Client: The target is a DUF402 domain-containing protein from Rhodobacterales: MSSMTDQLMAEQLAQHGTMQFAITAPTFRIKRPGARPLIFEGVELAMAMSFTPSLPNWYEVNLYRTSDQRFVVAVRLFFQSEAEQDQIRAWDFETLDQALEKLSQYDAGQDVRVSLDQADLSLPPAELAAMALELRARVDSARRHFASLLGEFFFELDTIKVPVPRGRA

The starting antibody Fv, with each chain numbered sequentially, is: VH: QVQLQQSGGGLVQPGGSMKIFCAASGFISSDDDMDWVRQSPEKGLEWVAEIAPDEYSTETYYAESVKGRFTITRDDSKSRMSLQMNSLRAEDTGIYYCSGRIKFTSYWGQGTTVTVSS VL: DIQLTQTPLSLPVSLGDQASISCRSSQSLVSSVLMYRIHWYLQKPGQSPKLLIYKDLIRASGVPDRFSGSGSGTDFTLKISSVEAEDLGVYFCSQTYVGTTFGGGTKLEIK

Co-folded model of the target and the binder:
Amino acid sequence: MSSMTDQLMAEQLAQHGTMQFAITAPTFRIKRPGARPLIFEGVELAMAMSFTPSLPNWYEVNLYRTSDQRFVVAVRLFFQSEAEQDQIRAWDFETLDQALEKLSQYDAGQDVRVSLDQADLSLPPAELAAMALELRARVDSARRHFASLLGEFFFELDTIKVPVPRGRA
Amino acid sequence: QVQLQQSGGGLVQPGGSMKIFCAASGFISSDDDMDWVRQSPEKGLEWVAEIAPDEYSTETYYAESVKGRFTITRDDSKSRMSLQMNSLRAEDTGIYYCSGRIKFTSYWGQGTTVTVSS
Amino acid sequence: DIQLTQTPLSLPVSLGDQASISCRSSQSLVSSVLMYRIHWYLQKPGQSPKLLIYKDLIRASGVPDRFSGSGSGTDFTLKISSVEAEDLGVYFCSQTYVGTTFGGGTKLEIK
């Protein structure tokens, strides 16, 4: 995708967010475990969620434009089990391109929980190999899950249309 | 299992003040958001205020109809939330619920009636 | 402010019927974002409201699968595939996109 196409999308999304601010200006608060929450006035530009009732966990991806003309991205991982703590990551950027690049580089493999202790390392080599293969399968599944969601997210971004008045130029 | 028990309320004259309380039993974390929602026949359910704590700060939010008159606070020493209501008006009359949510489970108090009448 | 308009105000049904309750938002901006900010509650007589559907799609804990949410644009629907006596009461939609507001309610009652 060319940089000129990316710049046009950024301008359309920024204009859309500006119009929404003139009408409404909600405050968003994104809690991040172990870090200060991001608090800003703005508009949520796009969102996608991979929830189905059969999944043990799912992602939510959010994009915001702030009133002071920055962009915020959140990646949230939710769990069906109330015993597991949800994971929330969020970042702010000066440009839309930086925000979208962060999403494109996000590695969902980092979200796979692994518990290895010294007792596991004493297992026979065949059992250690099976554990490693299972871990790899789980990482690959998480990466595919998130990539599919990003595809939906970028499709939603592409379908955002603002009726553009002709004749200002 | 989380249960919310409310107290306070009653009759007050216009311009008066009142404080209502919401006490949690069980393991509501000090990090969980809590809300006040009121209900009247004329306006139905109306969100009033929210207290949104975390390990770094506590934020409060108010509906425009009550901003400047109502103050939500949390008292960790008594494991309860309160709503101080000043300059009460007839339109503040209703049943006040405290409410919270942990994932997919909502918790609501039993309701406290506030009547603002001469 | 986002206004939510529910229809109908009263919905008489027979047990076993399918029921549909509508919620329409006054705001027409980014509709996919608004969808995930729509929630549904049930208030039974003499009780506090209880969450039924979160983010238009997610059933709250203990809610049977006969309840489902759907919608697009500014129009959202709660469906009950086969009404049971325990489902009677007043249903509210709410939005949390710009502040928090509630619909006016829909009373589900026996014919």

All structures and binding effects here are computed, not measured.

Does the H:D33->H/H:D54->E variant enhance binding to the target?

Consultant: No, it is predicted to reduce binding greatly. In the starting design, heavy-chain H:D33 forms a salt bridge with the target's K31, while H:D54 pairs with the target's R29 and rests against P37. The variant has no reliable pose. Histidine gives up a negative charge and glutamate lengthens a side chain; either might upset the fit to this basic patch. The starting design remains the current lead.

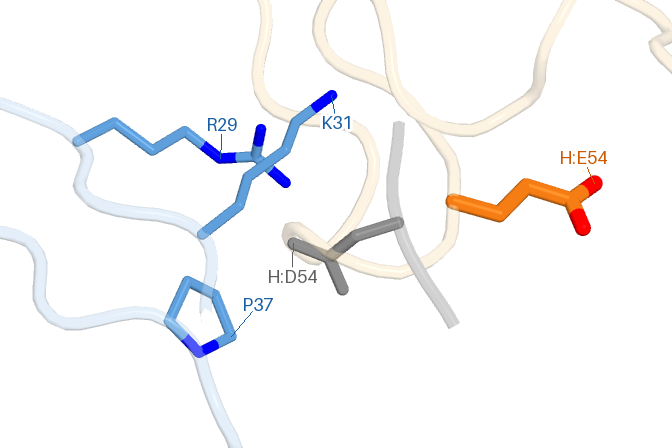
H:D54->E is overlaid on the earlier pose near R29, K31 and P37, with the old side chain gray, the new one orange and target residues blue. Each close-up shows one of several predicted models, with close polar atoms joined by dashes; the discussion ignores those that don't recur across predictions.

Client: Does L:I58->R help or hurt?

Consultant: It hurts, by the prediction. L:I58, in light-chain CDR-L2, lies against the target's M49, F51 and W58. Arginine keeps the aromatic partners but loses M49, and a new contact between H:F104 and the target's F78 doesn't compensate. A charged tip probably suits this greasy surface poorly.

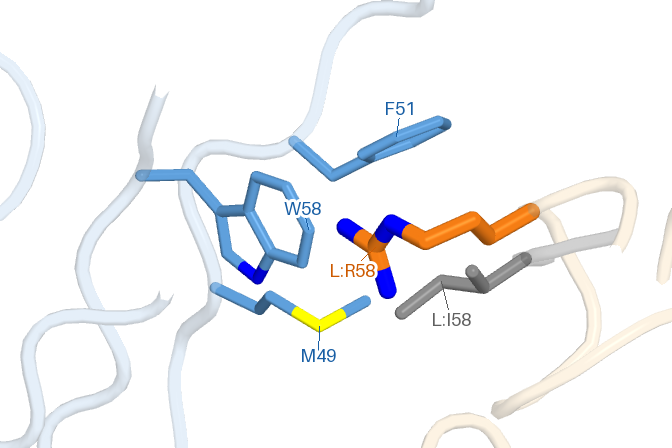
L:I58->R is shown with target M49, F51 and W58.

Client: Tell me whether H:F104->L/L:I58->W affects binding.

Consultant: It seems to: predicted binding weakens. H:F104 in CDR-H3 sits against the target's W58 and Q80, whereas leucine finds no lasting partner. Tryptophan at L:58 keeps the isoleucine's contacts, and L:Y97 and L:V98 pick up the target's F21. Losing the phenylalanine ring is a plausible cause, though the bulkier tryptophan could contribute.

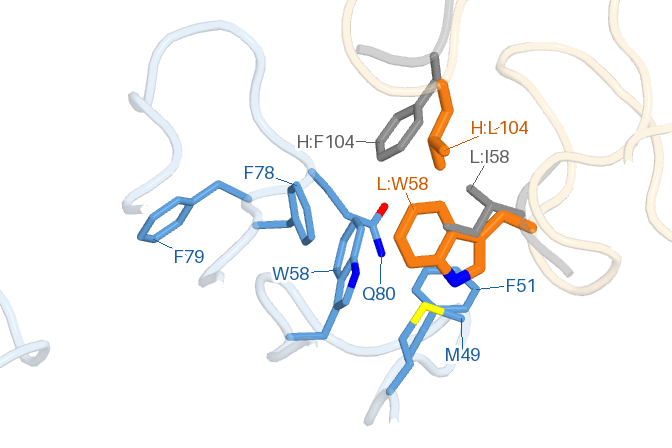
L:I58->W/H:F104->L is shown with target M49, F51, W58, F78, F79 and Q80.

Client: Should L:R37->Y/L:V98->L go into the affinity-maturation round?

Consultant: No; in the model this pair badly undermines binding. L:R37 in CDR-L1 makes a salt bridge to the target's E44 and leans on M47, and L:V98 in CDR-L3 touches the target's P26. The variant removes that charge and enlarges the valine, but without a trustworthy pose I can't assign the damage to either swap.

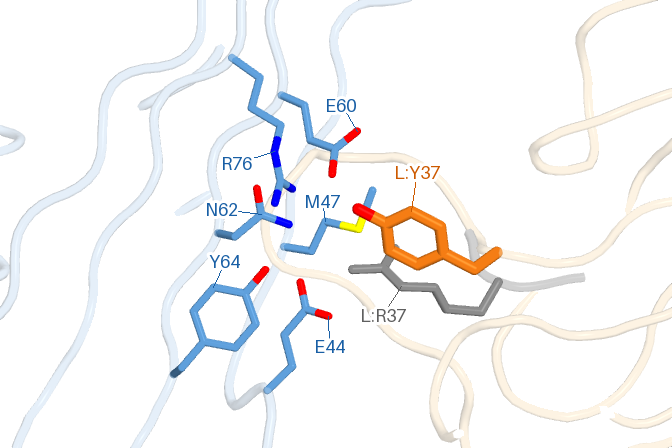
L:R37->Y is overlaid on the earlier pose near target E44, M47, E60, N62, Y64 and R76.

Client: Quick question: does L:V33->I/L:I58->N make it bind better?

Consultant: No, it is predicted to bind far worse, with no convincing placement on the target. L:V33 normally nestles against the target's E44 and A46, where isoleucine may be too large. Asparagine at L:58 would put a polar group on the hydrophobic M49, F51 and W58 surface. Either could be responsible.

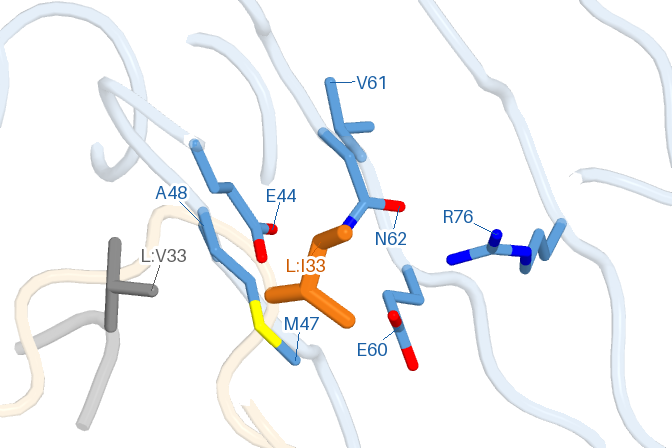
L:V33->I is overlaid on the earlier pose near target residues including E44, M47 and A48.

Client: Should I expect H:K103->N/L:Y97->V to boost binding?

Consultant: No, expect a steep decline. H:K103 forms a salt bridge with the target's D86, hydrogen-bonds to the backbone of F79 and E84, and lies against E82. L:Y97 only grazes the target's P26, V43 and E44. The variant's pose is too uncertain to read. I suspect the shorter, neutral asparagine can't replace lysine, although the tyrosine's loss may matter too.

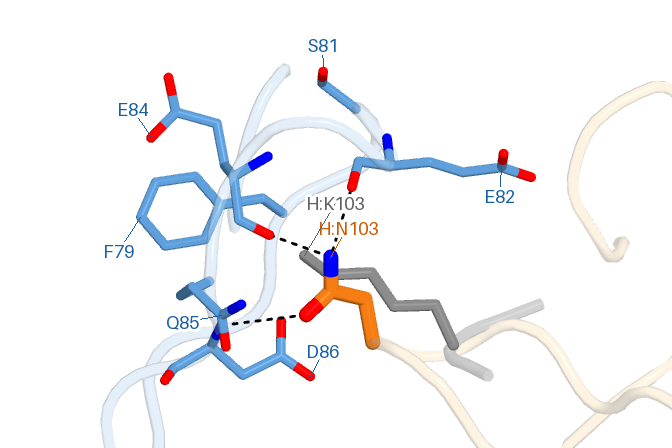
H:K103->N is shown with target F79, S81, E82, E84, Q85 and D86.

Client: Does the L:Y36->M/L:L57->I variant enhance binding?

Consultant: No, it reduces predicted binding. Methionine at L:36 keeps the tyrosine's partners, the target's M47 and M49, and isoleucine at L:57 settles onto M49, which leucine only brushed. Elsewhere, though, L:K55 loses M49 and sits near the target's like-charged R76, while H:E59 comes away from R29. Those shifts may outweigh the local gain.

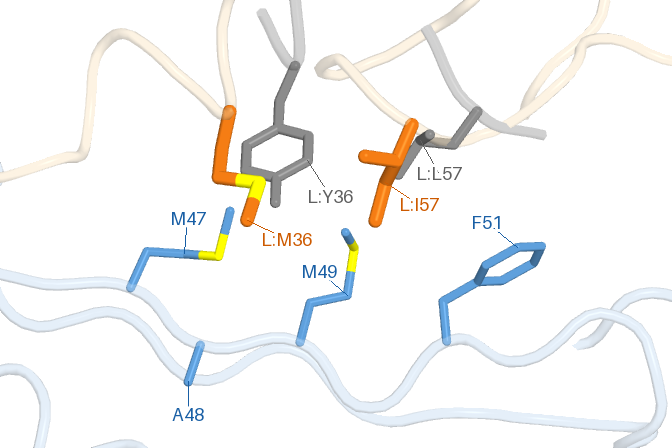
L:Y36->M/L:L57->I is shown with target M47, A48, M49 and F51.

Client: Does H:K103->I/L:V33->D help or hurt?

Consultant: It hurts a great deal in the prediction, and no dependable pose emerges. Isoleucine can't make the lysine's salt bridge to the target's D86 or its side-chain hydrogen bonds. Aspartate at L:33 would put a negative charge beside the target's E44. Both look unfavorable, and their effects can't be separated.

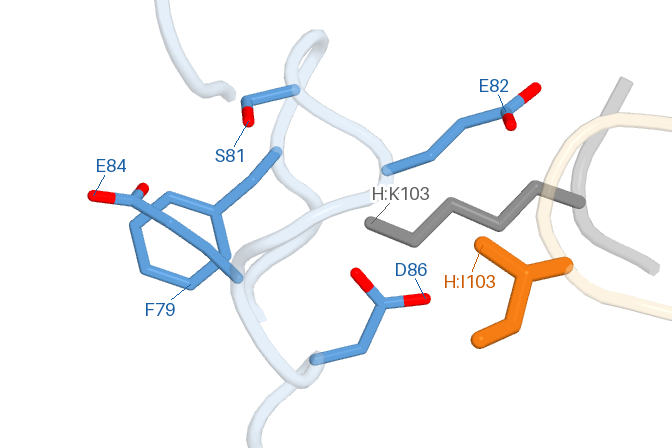
H:K103->I is overlaid on the earlier pose near target F79, S81, E82, E84 and D86.

Client: Tell me whether H:P53->I/H:Y56->R affects binding.

Consultant: It doesn't appear to; predicted binding is about the same. In CDR-H2, H:P53 makes a backbone hydrogen bond to the target's K31, which isoleucine hardly reaches. H:Y56 lies along the target's G34 to P37 loop. Arginine keeps its hydrogen bond to the G34 backbone and adds a backbone bond to R36, but stops packing against G34 and P37. H:E59 also loses the target's R29. Gains and losses may cancel, and the starting design is still the current lead.

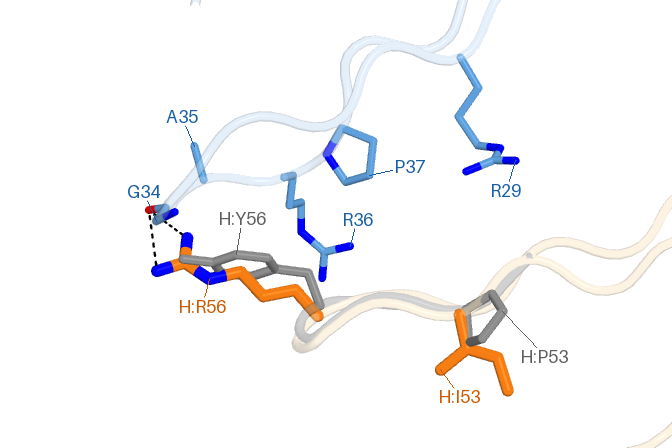
H:Y56->R/H:P53->I is shown with target R29, G34, A35, R36 and P37.

Client: Should H:S30->D/L:S31->G go into the maturation round?

Consultant: Yes; it seems to boost modelled binding, and the variant becomes the current lead. Neither serine has a steady partner, nor does the new aspartate, and the glycine only skims the target's E156. However, neighboring L:S32 gains a backbone hydrogen bond to E156, while H:K103 stops packing against the target's E82. Glycine may let CDR-L1 settle closer, but the contacts explain this gain only partly.

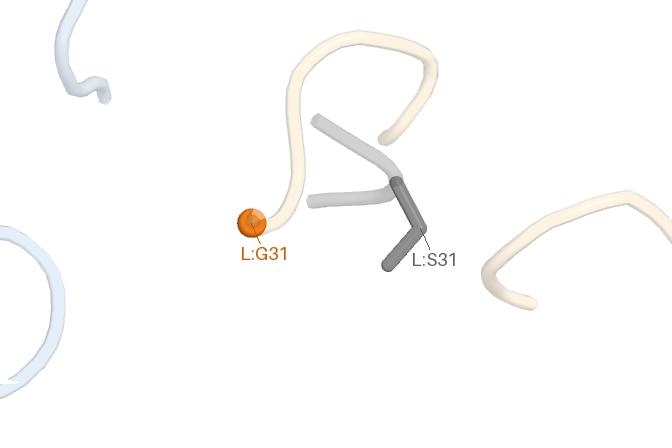
L:S31->G is shown with the old binder overlaid on the new pose and no target residue close enough to draw.

Client: Does L:V98->N make it bind better?

Consultant: Yes, predicted binding goes up, so this is now the current lead. The valine by now scarcely touches the target's P26. Asparagine packs against it and hydrogen-bonds to the backbone of T24, and H:K103 regains the target's E82. This lone swap suggests that a small polar side chain suits the exposed backbone of this loop.

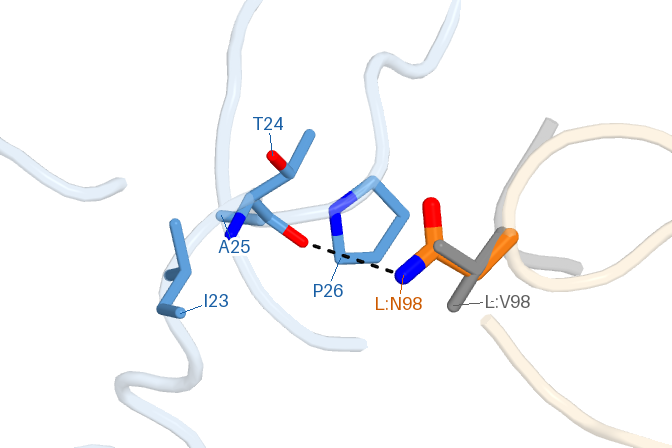
L:V98->N is shown with target I23, T24, A25 and P26.

Client: Should I expect H:A52->D/L:R37->Y to boost binding?

Consultant: Yes, a boost is predicted, and both swaps join the current lead. H:A52 packs and makes a backbone hydrogen bond with the target's R29. Aspartate keeps the packing and forms salt bridges to R29 and K31, while H:D33 gives up its own to K31.

L:R37 pairs with the target's E44 and E60 at this stage, but also sits near the positive R76. Tyrosine trades those salt bridges for a hydrogen bond and packing with E44, keeps M47 and removes that repulsion. Neither swap can take sole credit. The same tyrosine fared badly alongside L:V98->L, so its companions evidently matter.

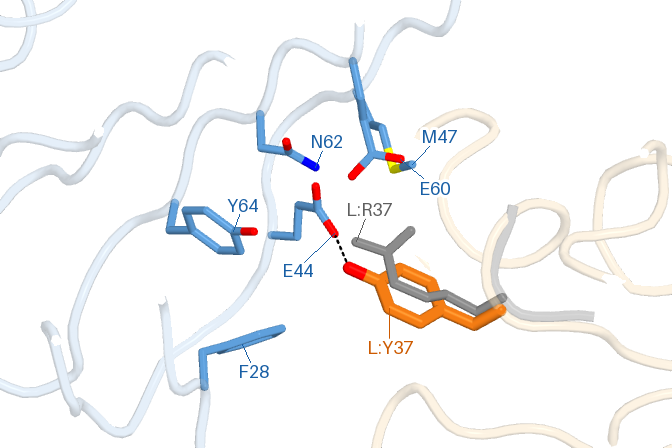
L:R37->Y is shown with target F28, E44, M47, E60, N62 and Y64.

Client: Does the H:I102->R/H:T105->R variant enhance binding?

Consultant: Yes, it enhances computed binding and becomes the current lead. Both original residues are only just in touch with the target's E82, and H:R102 stays that way. H:R105, however, packs against E82, forms a salt bridge with it and hydrogen-bonds to the Q80 backbone. H:K103 trades the target's S81 and E82 for W58 and F78, and H:D30 takes over from H:D31 in backbone bonding to K31. Extra positive charge plausibly suits this acidic loop, though neither arginine appears alone.

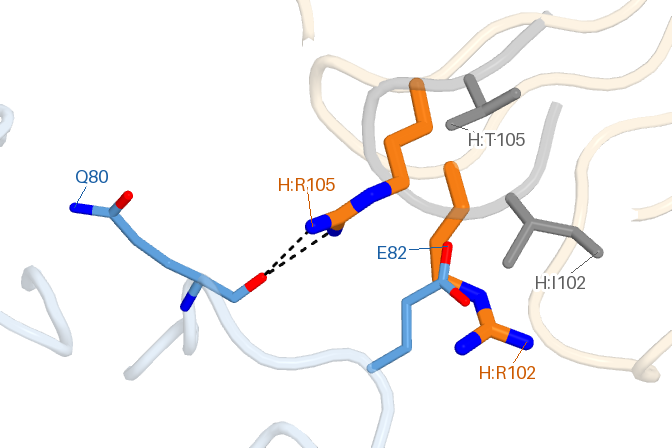
H:T105->R/H:I102->R is shown with target Q80 and E82.

Client: Does L:Y36->V/L:N98->Q help or hurt?

Consultant: It hurts severely in the prediction. Valine at L:36 keeps the target's M47 but loses M49. Glutamine at L:98 keeps P26 and makes the T24 backbone hydrogen bond, which asparagine no longer shows in the current lead. Shrinking the tyrosine is the likelier cause, but these modest contact changes don't fully explain so large a drop.

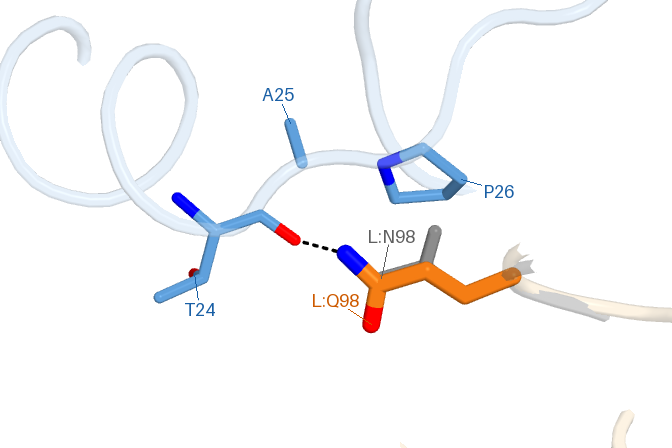
L:N98->Q is shown with target T24, A25 and P26.

Client: Which design is best overall?

Consultant: The current lead, carrying H:S30->D/H:A52->D/H:I102->R/H:T105->R/L:S31->G/L:R37->Y/L:V98->N. It is predicted to bind far better than the start, with a confidently modelled interface.

Its sequence is: VH: QVQLQQSGGGLVQPGGSMKIFCAASGFISDDDDMDWVRQSPEKGLEWVAEIDPDEYSTETYYAESVKGRFTITRDDSKSRMSLQMNSLRAEDTGIYYCSGRRKFRSYWGQGTTVTVSS VL: DIQLTQTPLSLPVSLGDQASISCRSSQSLVGSVLMYYIHWYLQKPGQSPKLLIYKDLIRASGVPDRFSGSGSGTDFTLKISSVEAEDLGVYFCSQTYNGTTFGGGTKLEIK

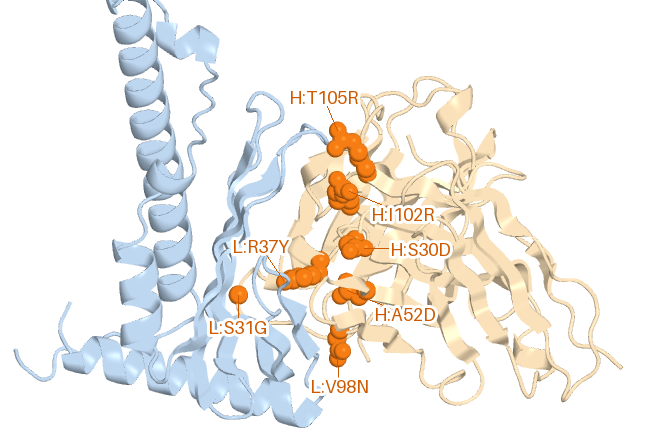
The final complex is shown with the target pale blue, the binder pale orange and the side chains that differ from the start as orange spheres.

Client: What does this target want from a binder?

Consultant: The predictions favor opposite charges for its charged patches. The target's R29 and K31 suit an aspartate at H:52, with H:Y56 or perhaps arginine along the adjoining loop. Its acidic E82 and D86 suit the long, positive H:R105 and H:K103, and its E60 pairs with L:K55.

The target's M47, M49, F51 and W58 favor hydrophobic cover from L:Y36, L:I58 and H:F104. Its E44 is met by the compact L:V33 and by hydrogen bonds from L:Y37 and L:Y97. At the edges, the models favor asparagine at L:98 by the target's P26, and L:S32 bonding to E156, possibly helped by glycine at L:31.

The clearest thing to avoid is arginine at L:58. Predicted binding also falls in variants that neutralize H:K103, replace the rings of H:F104 or L:Y36, alter L:V33, or change H:D33 and H:D54 together. Those all involve paired swaps, so each is a caution and no proof against a single residue.